# Designing an antibody Fv against a Usitatibacter rugosus DUF306 protein

The target is a DUF306 domain-containing protein from Usitatibacter rugosus.

Target sequence: MPEPVTLAGTGWTVPGAANPGAAARLEFSTTGRVTGFTGCNMLTGSYTYDGDRLEVAAATTKRACLGAGNEAEALMLAILAGRPRAAISGNKLILTTPDGKRLELDRN

Starting Fv, each chain numbered sequentially: VH: QVQLVQSGAEVRKPGASVTVSCKTSGYTFTDYIVVWVRQAPGQGLEWMGVINPDDGETYFAQKFKGRVTLTRDTSTSTVFMELSSLRSDDTAIYYCARANTDDDTDFLSKYLDFWGQGTLVTVSS VL: DIVMTQSPLSLPVTPGEAASISCRSSQSLLLLNGHSALDWYLQKPGQSPQLLIYLASIRYTGVPHRFSGSGSGTEFTLKISRVEAEDVGVYYCMQSLIGSTFGQGTKVEIK

Every structure and binding effect described here comes from computer prediction rather than measurement.

## CDR-L1 and CDR-H3 at the target's strand and helix

The first variant changes light Leu32 to Pro in CDR-L1 and is predicted to strengthen binding. Leucine rests on the target's helix at Leu77, Leu80 and Ala81. Proline gives up Leu80, keeps the other two and reaches target Ala58 in the neighboring strand, adding a backbone-to-backbone hydrogen bond there.

CDR-H3 engages further too: heavy Asp106 pairs its backbone with that of target Thr60, heavy Phe107 meets target Ala58, and the heavy Asp102 backbone bonds to target Lys62. The compact, rigid ring may let both chains settle against the strand. This variant becomes the current lead.

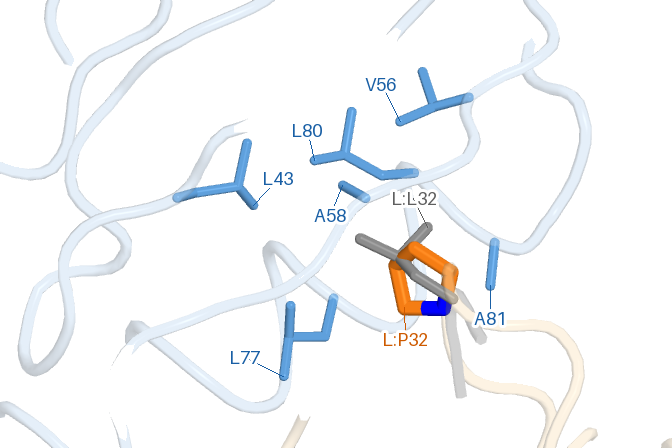
Light Leu32 to Pro near target Ala58, Leu77, Leu80 and Ala81, with the old side chain gray, the new one orange and target residues blue. Throughout, dashed lines are the polar contacts of just the one model drawn; the description keeps to bonds found in a majority of the models.

Changing light Pro32 to Met gives a large predicted loss. The model no longer places the antibody reliably, so there are no new contacts to compare with proline's. Since leucine also does worse here, the site seems to favor proline's shape and backbone constraint over a longer hydrophobic side chain. Proline stays.

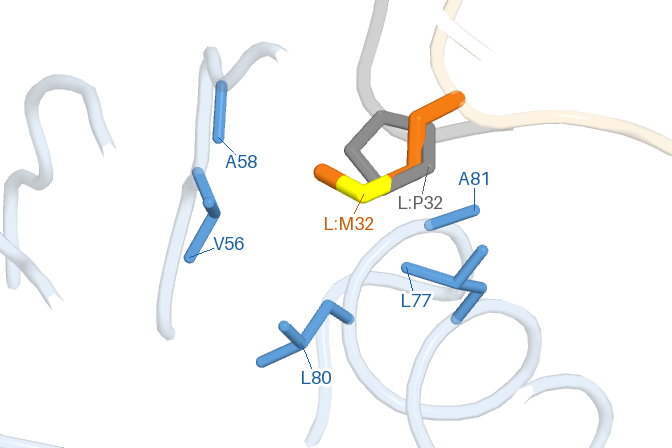
Light Pro32 to Met beside target Val56, Ala58, Leu77, Leu80 and Ala81.

Heavy Phe107 to Gly, in CDR-H3, is predicted to weaken binding sharply. The phenyl ring bridges target Ala58, Ala59 and Thr60 on the strand and Leu77 on the helix, whereas the glycine variant has no dependable bound arrangement. Removing the ring probably empties that space and loosens the loop.

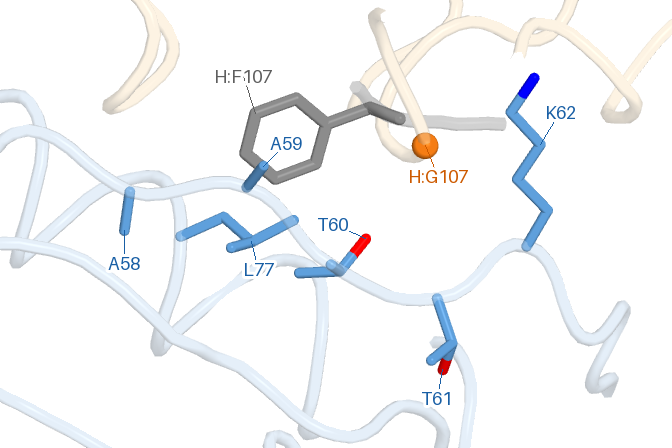
Heavy Phe107 to Gly, with target Ala58 through Lys62 and Leu77.

With heavy Phe107 to Glu, the predicted loss is again large, and the docking is uncertain. Glutamate offers some bulk, but it would put a charge against the alanines and leucine that the ring covers, with little to repay the cost of shedding water. The current lead keeps phenylalanine.

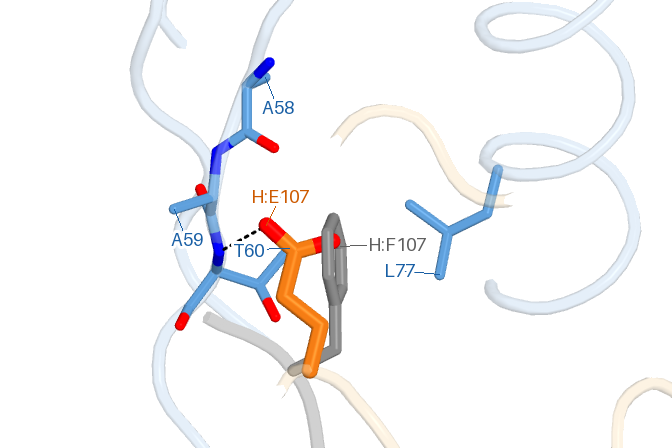
Heavy Phe107 to Glu among target Ala58, Ala59, Thr60 and Leu77.

## The heavy chain around target Leu66 and Asn70

In CDR-H2, heavy Glu57 to Met is predicted to weaken binding greatly. Glutamate lies against Leu66 in a target loop and hydrogen-bonds to its backbone. Methionine could plausibly supply the nonpolar contact but is a poor hydrogen-bond partner, which may be why no convincing complex emerges. The change is dropped.

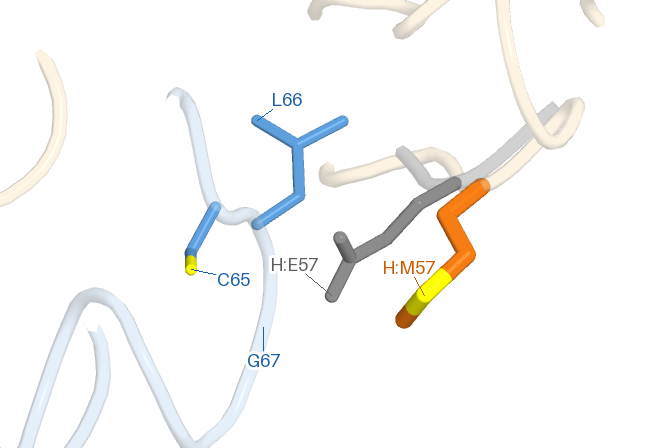
Heavy Glu57 to Met next to target Cys65, Leu66 and Gly67.

A predicted loss follows from heavy Ile51 to Leu, also in CDR-H2. Isoleucine only grazes target Leu66, and leucine makes no consistent contact. Heavy Ile33 picks up target Ala64, while heavy Tyr59 loses target Glu71. The effect looks indirect, perhaps because moving the side-chain branch shifts the loop. Isoleucine is retained.

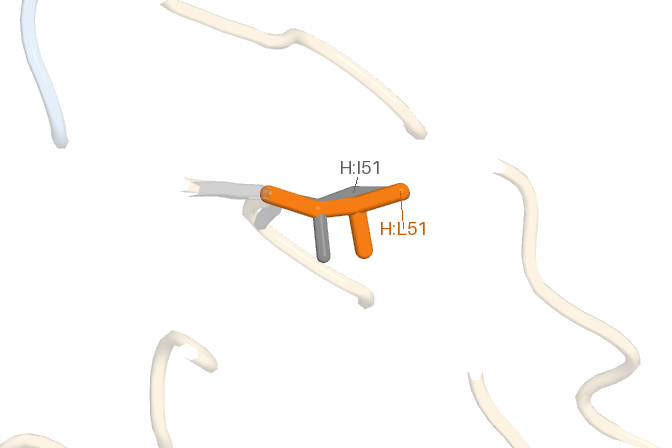
Heavy Ile51 to Leu, with the old binder laid onto the new pose and no target residue close enough to draw.

Heavy Lys110 to Asn, in CDR-H3, produces a steep predicted loss. Lysine hydrogen-bonds to target Asn70, and with asparagine the binding mode is unresolved. The shorter, neutral side chain may lack the reach or charge that suits this position, so the current lead is unchanged.

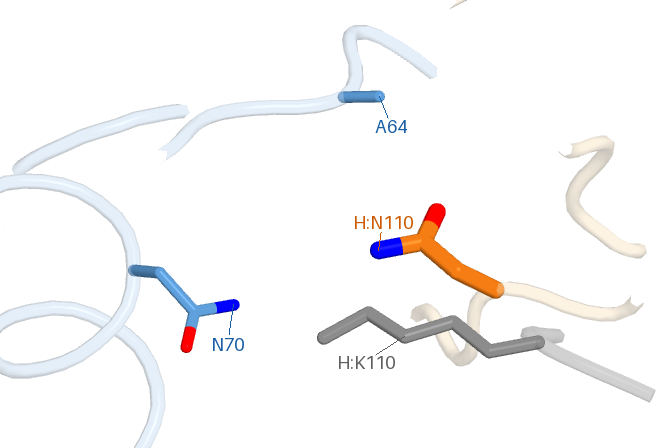
Heavy Lys110 to Asn, shown with target Ala64 and Asn70.

## Along the target helix

Back in CDR-L1, light Leu31 to Met is predicted to weaken binding. Leucine brushes target Leu77 and Ala81, while methionine brushes only Ala81. Light Asn33 gains a backbone hydrogen bond with target Ala58, but heavy Leu108 comes away from target Lys62. These mixed shifts do not clearly explain the result, and leucine stays.

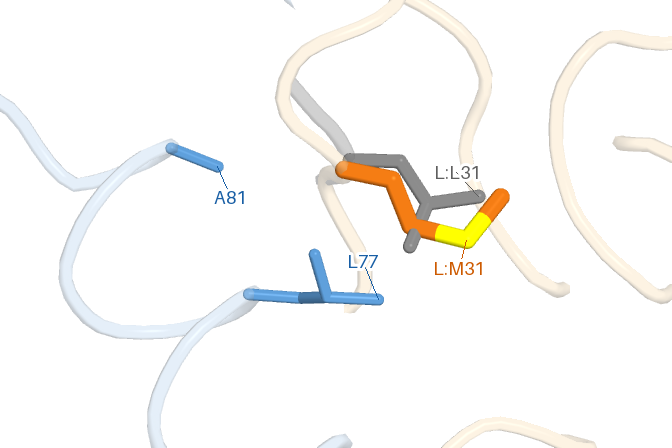
Light Leu31 to Met near target Leu77 and Ala81.

For heavy Tyr59 to Asn in CDR-H2, the prediction is a large loss. Tyrosine lies across Leu66 in the target's loop and Glu71 in its helix. Asparagine is probably too small and polar to cover both, and the variant cannot be docked with confidence.

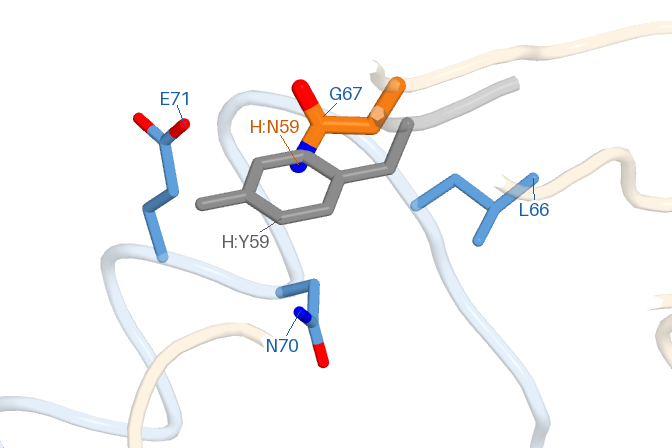
Heavy Tyr59 to Asn, with target Leu66, Gly67, Asn70 and Glu71.

Heavy Tyr59 to Lys is likewise predicted to weaken binding severely. Lysine could in principle pair with target Glu71, but no trustworthy complex forms. Together, the two replacements suggest that the broad aromatic surface matters more than a polar group or a complementary charge. Tyrosine remains.

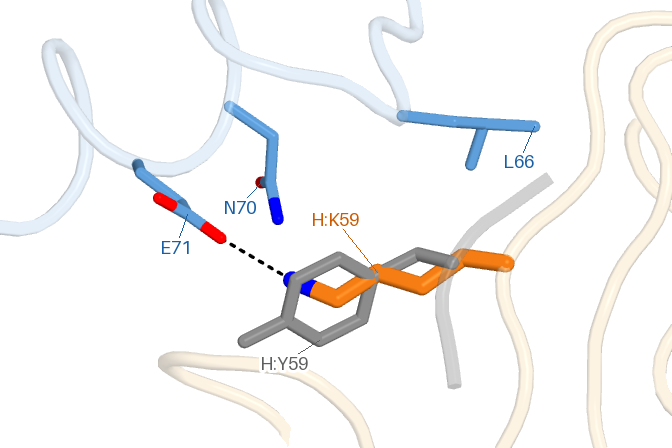
Heavy Tyr59 to Lys beside target Leu66, Asn70 and Glu71.

Changing heavy Phe107 to Trp brings a large predicted loss and leaves the antibody's placement in doubt. Tryptophan preserves aromatic character, but its double ring may not fit between the target's strand and Leu77. With glycine and glutamate also unfavorable, the site appears to need both the size and the nonpolar surface of phenylalanine, which is kept.

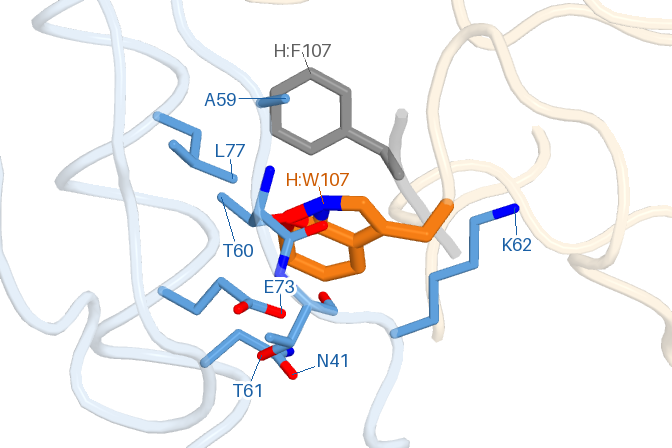
Heavy Phe107 to Trp, surrounded by target Asn41, Ala59 through Lys62, Glu73 and Leu77.

## CDR-L3 facing target Glu71 to Ala78

Light Leu97 to Phe is predicted to strengthen binding substantially. Leucine only skims target Ala74 and Ala78, while phenylalanine sits firmly against both and adds Leu77. Next door, light Ile98 gains contact with target Glu71. The small alanines probably leave a shallow hydrophobic patch that a flat ring can cover. This variant, carrying light Pro32 and Phe97, becomes the current lead.

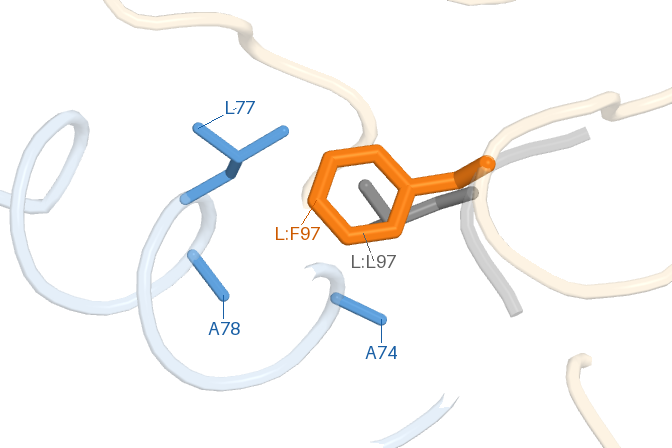
Light Leu97 to Phe at target Ala74, Leu77 and Ala78.

Light Gly99 to Arg leaves predicted binding about the same. Glycine has no regular target contact, whereas arginine forms a salt bridge with target Glu71. Heavy Tyr59 also adds a hydrogen bond to that glutamate and a contact with target Gly67, and heavy Ile33 meets target Ala64.

However, heavy Asn52 loses target Leu66, and heavy Glu57 loses its bond to the target Gly67 backbone. The gains and losses may cancel, and the change is not carried forward.

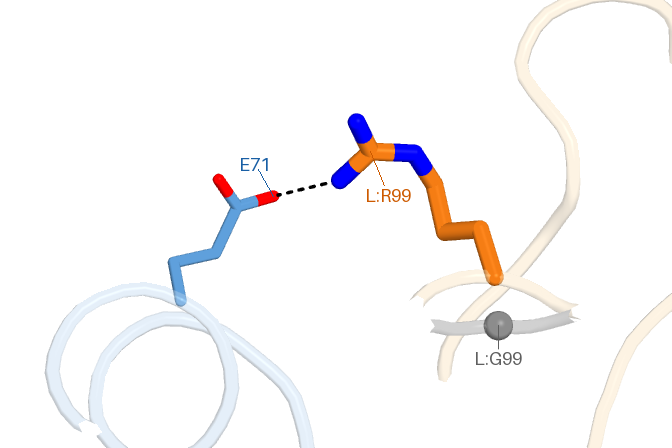
Light Gly99 to Arg with target Glu71.

Light Ile98 to Phe results in a major predicted loss. Isoleucine fits against target Glu71 and Ala74, but the phenylalanine variant finds no reliable position on the target. Unlike leucine at light position 97, this residue is already in close contact, so a ring may simply crowd the helix. Isoleucine stays.

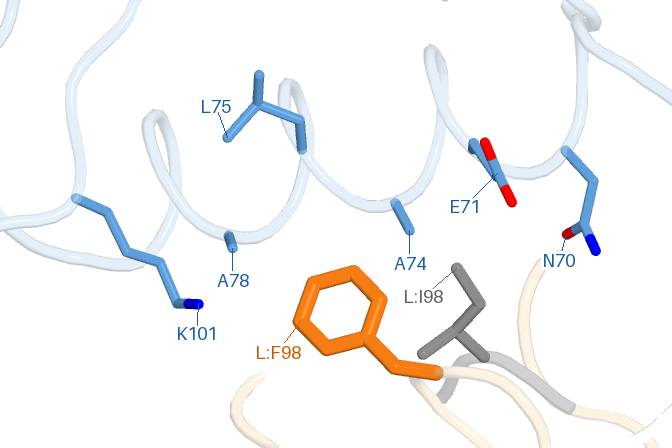
Light Ile98 to Phe near target Asn70, Glu71, Ala74 and Ala78, with the variant laid onto the earlier design's pose.

## The interface edges at target Lys62, Ala58 and Asn70

Heavy Thr101 to Asp, in CDR-H3, makes no appreciable difference to predicted binding. Threonine has only a glancing contact with target Lys62. Aspartate lies against it and forms a salt bridge, but the heavy Asp103 backbone loses its hydrogen bond to that same lysine. This looks like an exchange of partners, and the current lead keeps threonine.

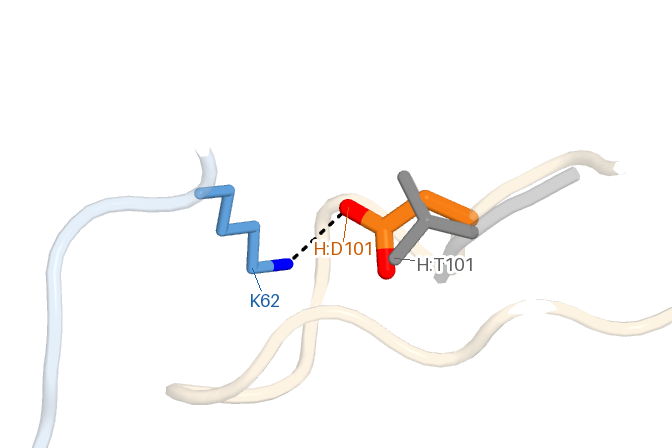
Heavy Thr101 to Asp next to target Lys62.

In CDR-L1, light Asn33 to Asp is predicted to weaken binding. Both side chains make only marginal contact with target Ala58, but in the variant light Pro32 no longer nestles against that alanine. A negative charge beside this nonpolar contact may nudge the loop away. The change is not kept.

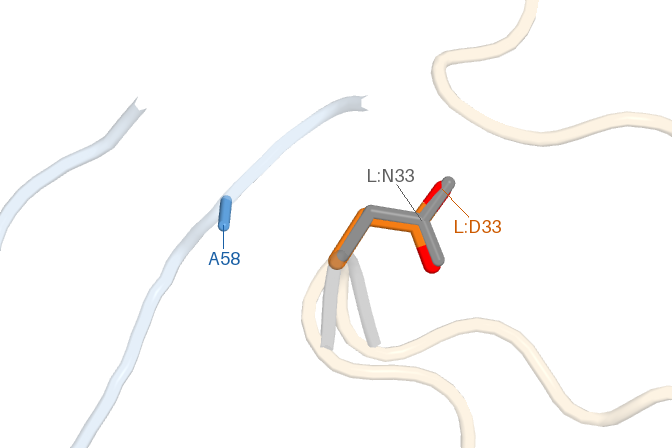
Light Asn33 to Asp beside target Ala58.

Heavy Lys110 to Arg comes out as a predicted loss. In the current lead, lysine only just reaches target Asn70, while arginine hydrogen-bonds to the backbone of target Cys65. Meanwhile heavy Tyr59 loses target Glu71, heavy Leu108 loses target Ala64, and light Phe97 loses target Leu77.

The bulkier group seems to gain its bond at the expense of packing elsewhere. Since asparagine also loses here, lysine's length and slim shape may matter along with its charge, and it stays.

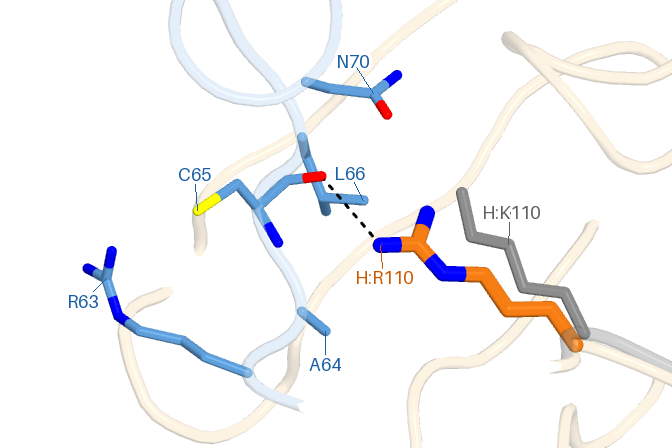
Heavy Lys110 to Arg, with target Arg63 through Leu66 and Asn70.

## The whole interface

The best design overall combines light Leu32 to Pro with light Leu97 to Phe and leaves the heavy chain unchanged. Its interface is modelled with confidence, and it shows a large predicted gain in binding over the start.

Final Fv: VH: QVQLVQSGAEVRKPGASVTVSCKTSGYTFTDYIVVWVRQAPGQGLEWMGVINPDDGETYFAQKFKGRVTLTRDTSTSTVFMELSSLRSDDTAIYYCARANTDDDTDFLSKYLDFWGQGTLVTVSS VL: DIVMTQSPLSLPVTPGEAASISCRSSQSLLLPNGHSALDWYLQKPGQSPQLLIYLASIRYTGVPHRFSGSGSGTEFTLKISRVEAEDVGVYYCMQSFIGSTFGQGTKVEIK

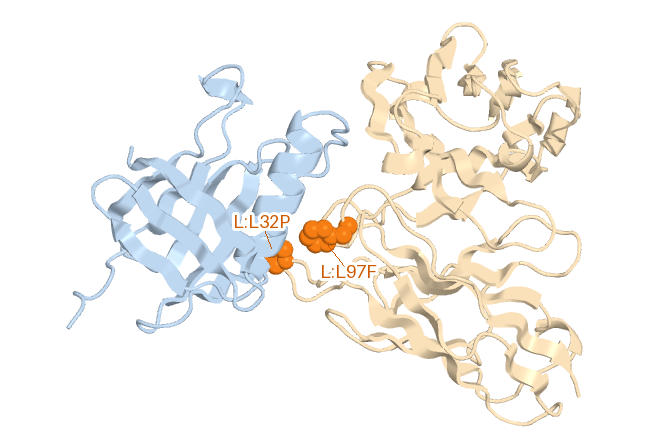
The final complex, with the target pale blue, the binder pale orange and side chains that differ from the start as orange spheres.

The predictions favor closely fitted nonpolar side chains along the target's helix and adjacent strand. Light Pro32 and heavy Phe107 each bridge target Ala58 and Leu77, light Phe97 covers target Ala74, Leu77 and Ala78, and light Ile98 fits against target Glu71 and Ala74. Light Pro32 and heavy Asp106 also bond to the strand's backbone.

At the target's loop, they favor a hydrogen-bond acceptor such as heavy Glu57 for the Leu66 and Gly67 backbone, with heavy Val50 and Asn52 against target Leu66. Heavy Leu108 rests on target Lys62 and Ala64, and the CDR-H3 backbone already supplies hydrogen bonds to that lysine. Near the start of the helix, the preference is for aromatic heavy Tyr59 and slender heavy Lys110.

The predictions argue against enlarging side chains that already fit, removing the rings at heavy positions 59 and 107, or placing negative charge near target Ala58. Even conservative changes at heavy Ile51 and light Leu31 are unfavorable. Added salt bridges to target Lys62 or Glu71 bring no net predicted gain, so each new contact is best judged together with those it displaces.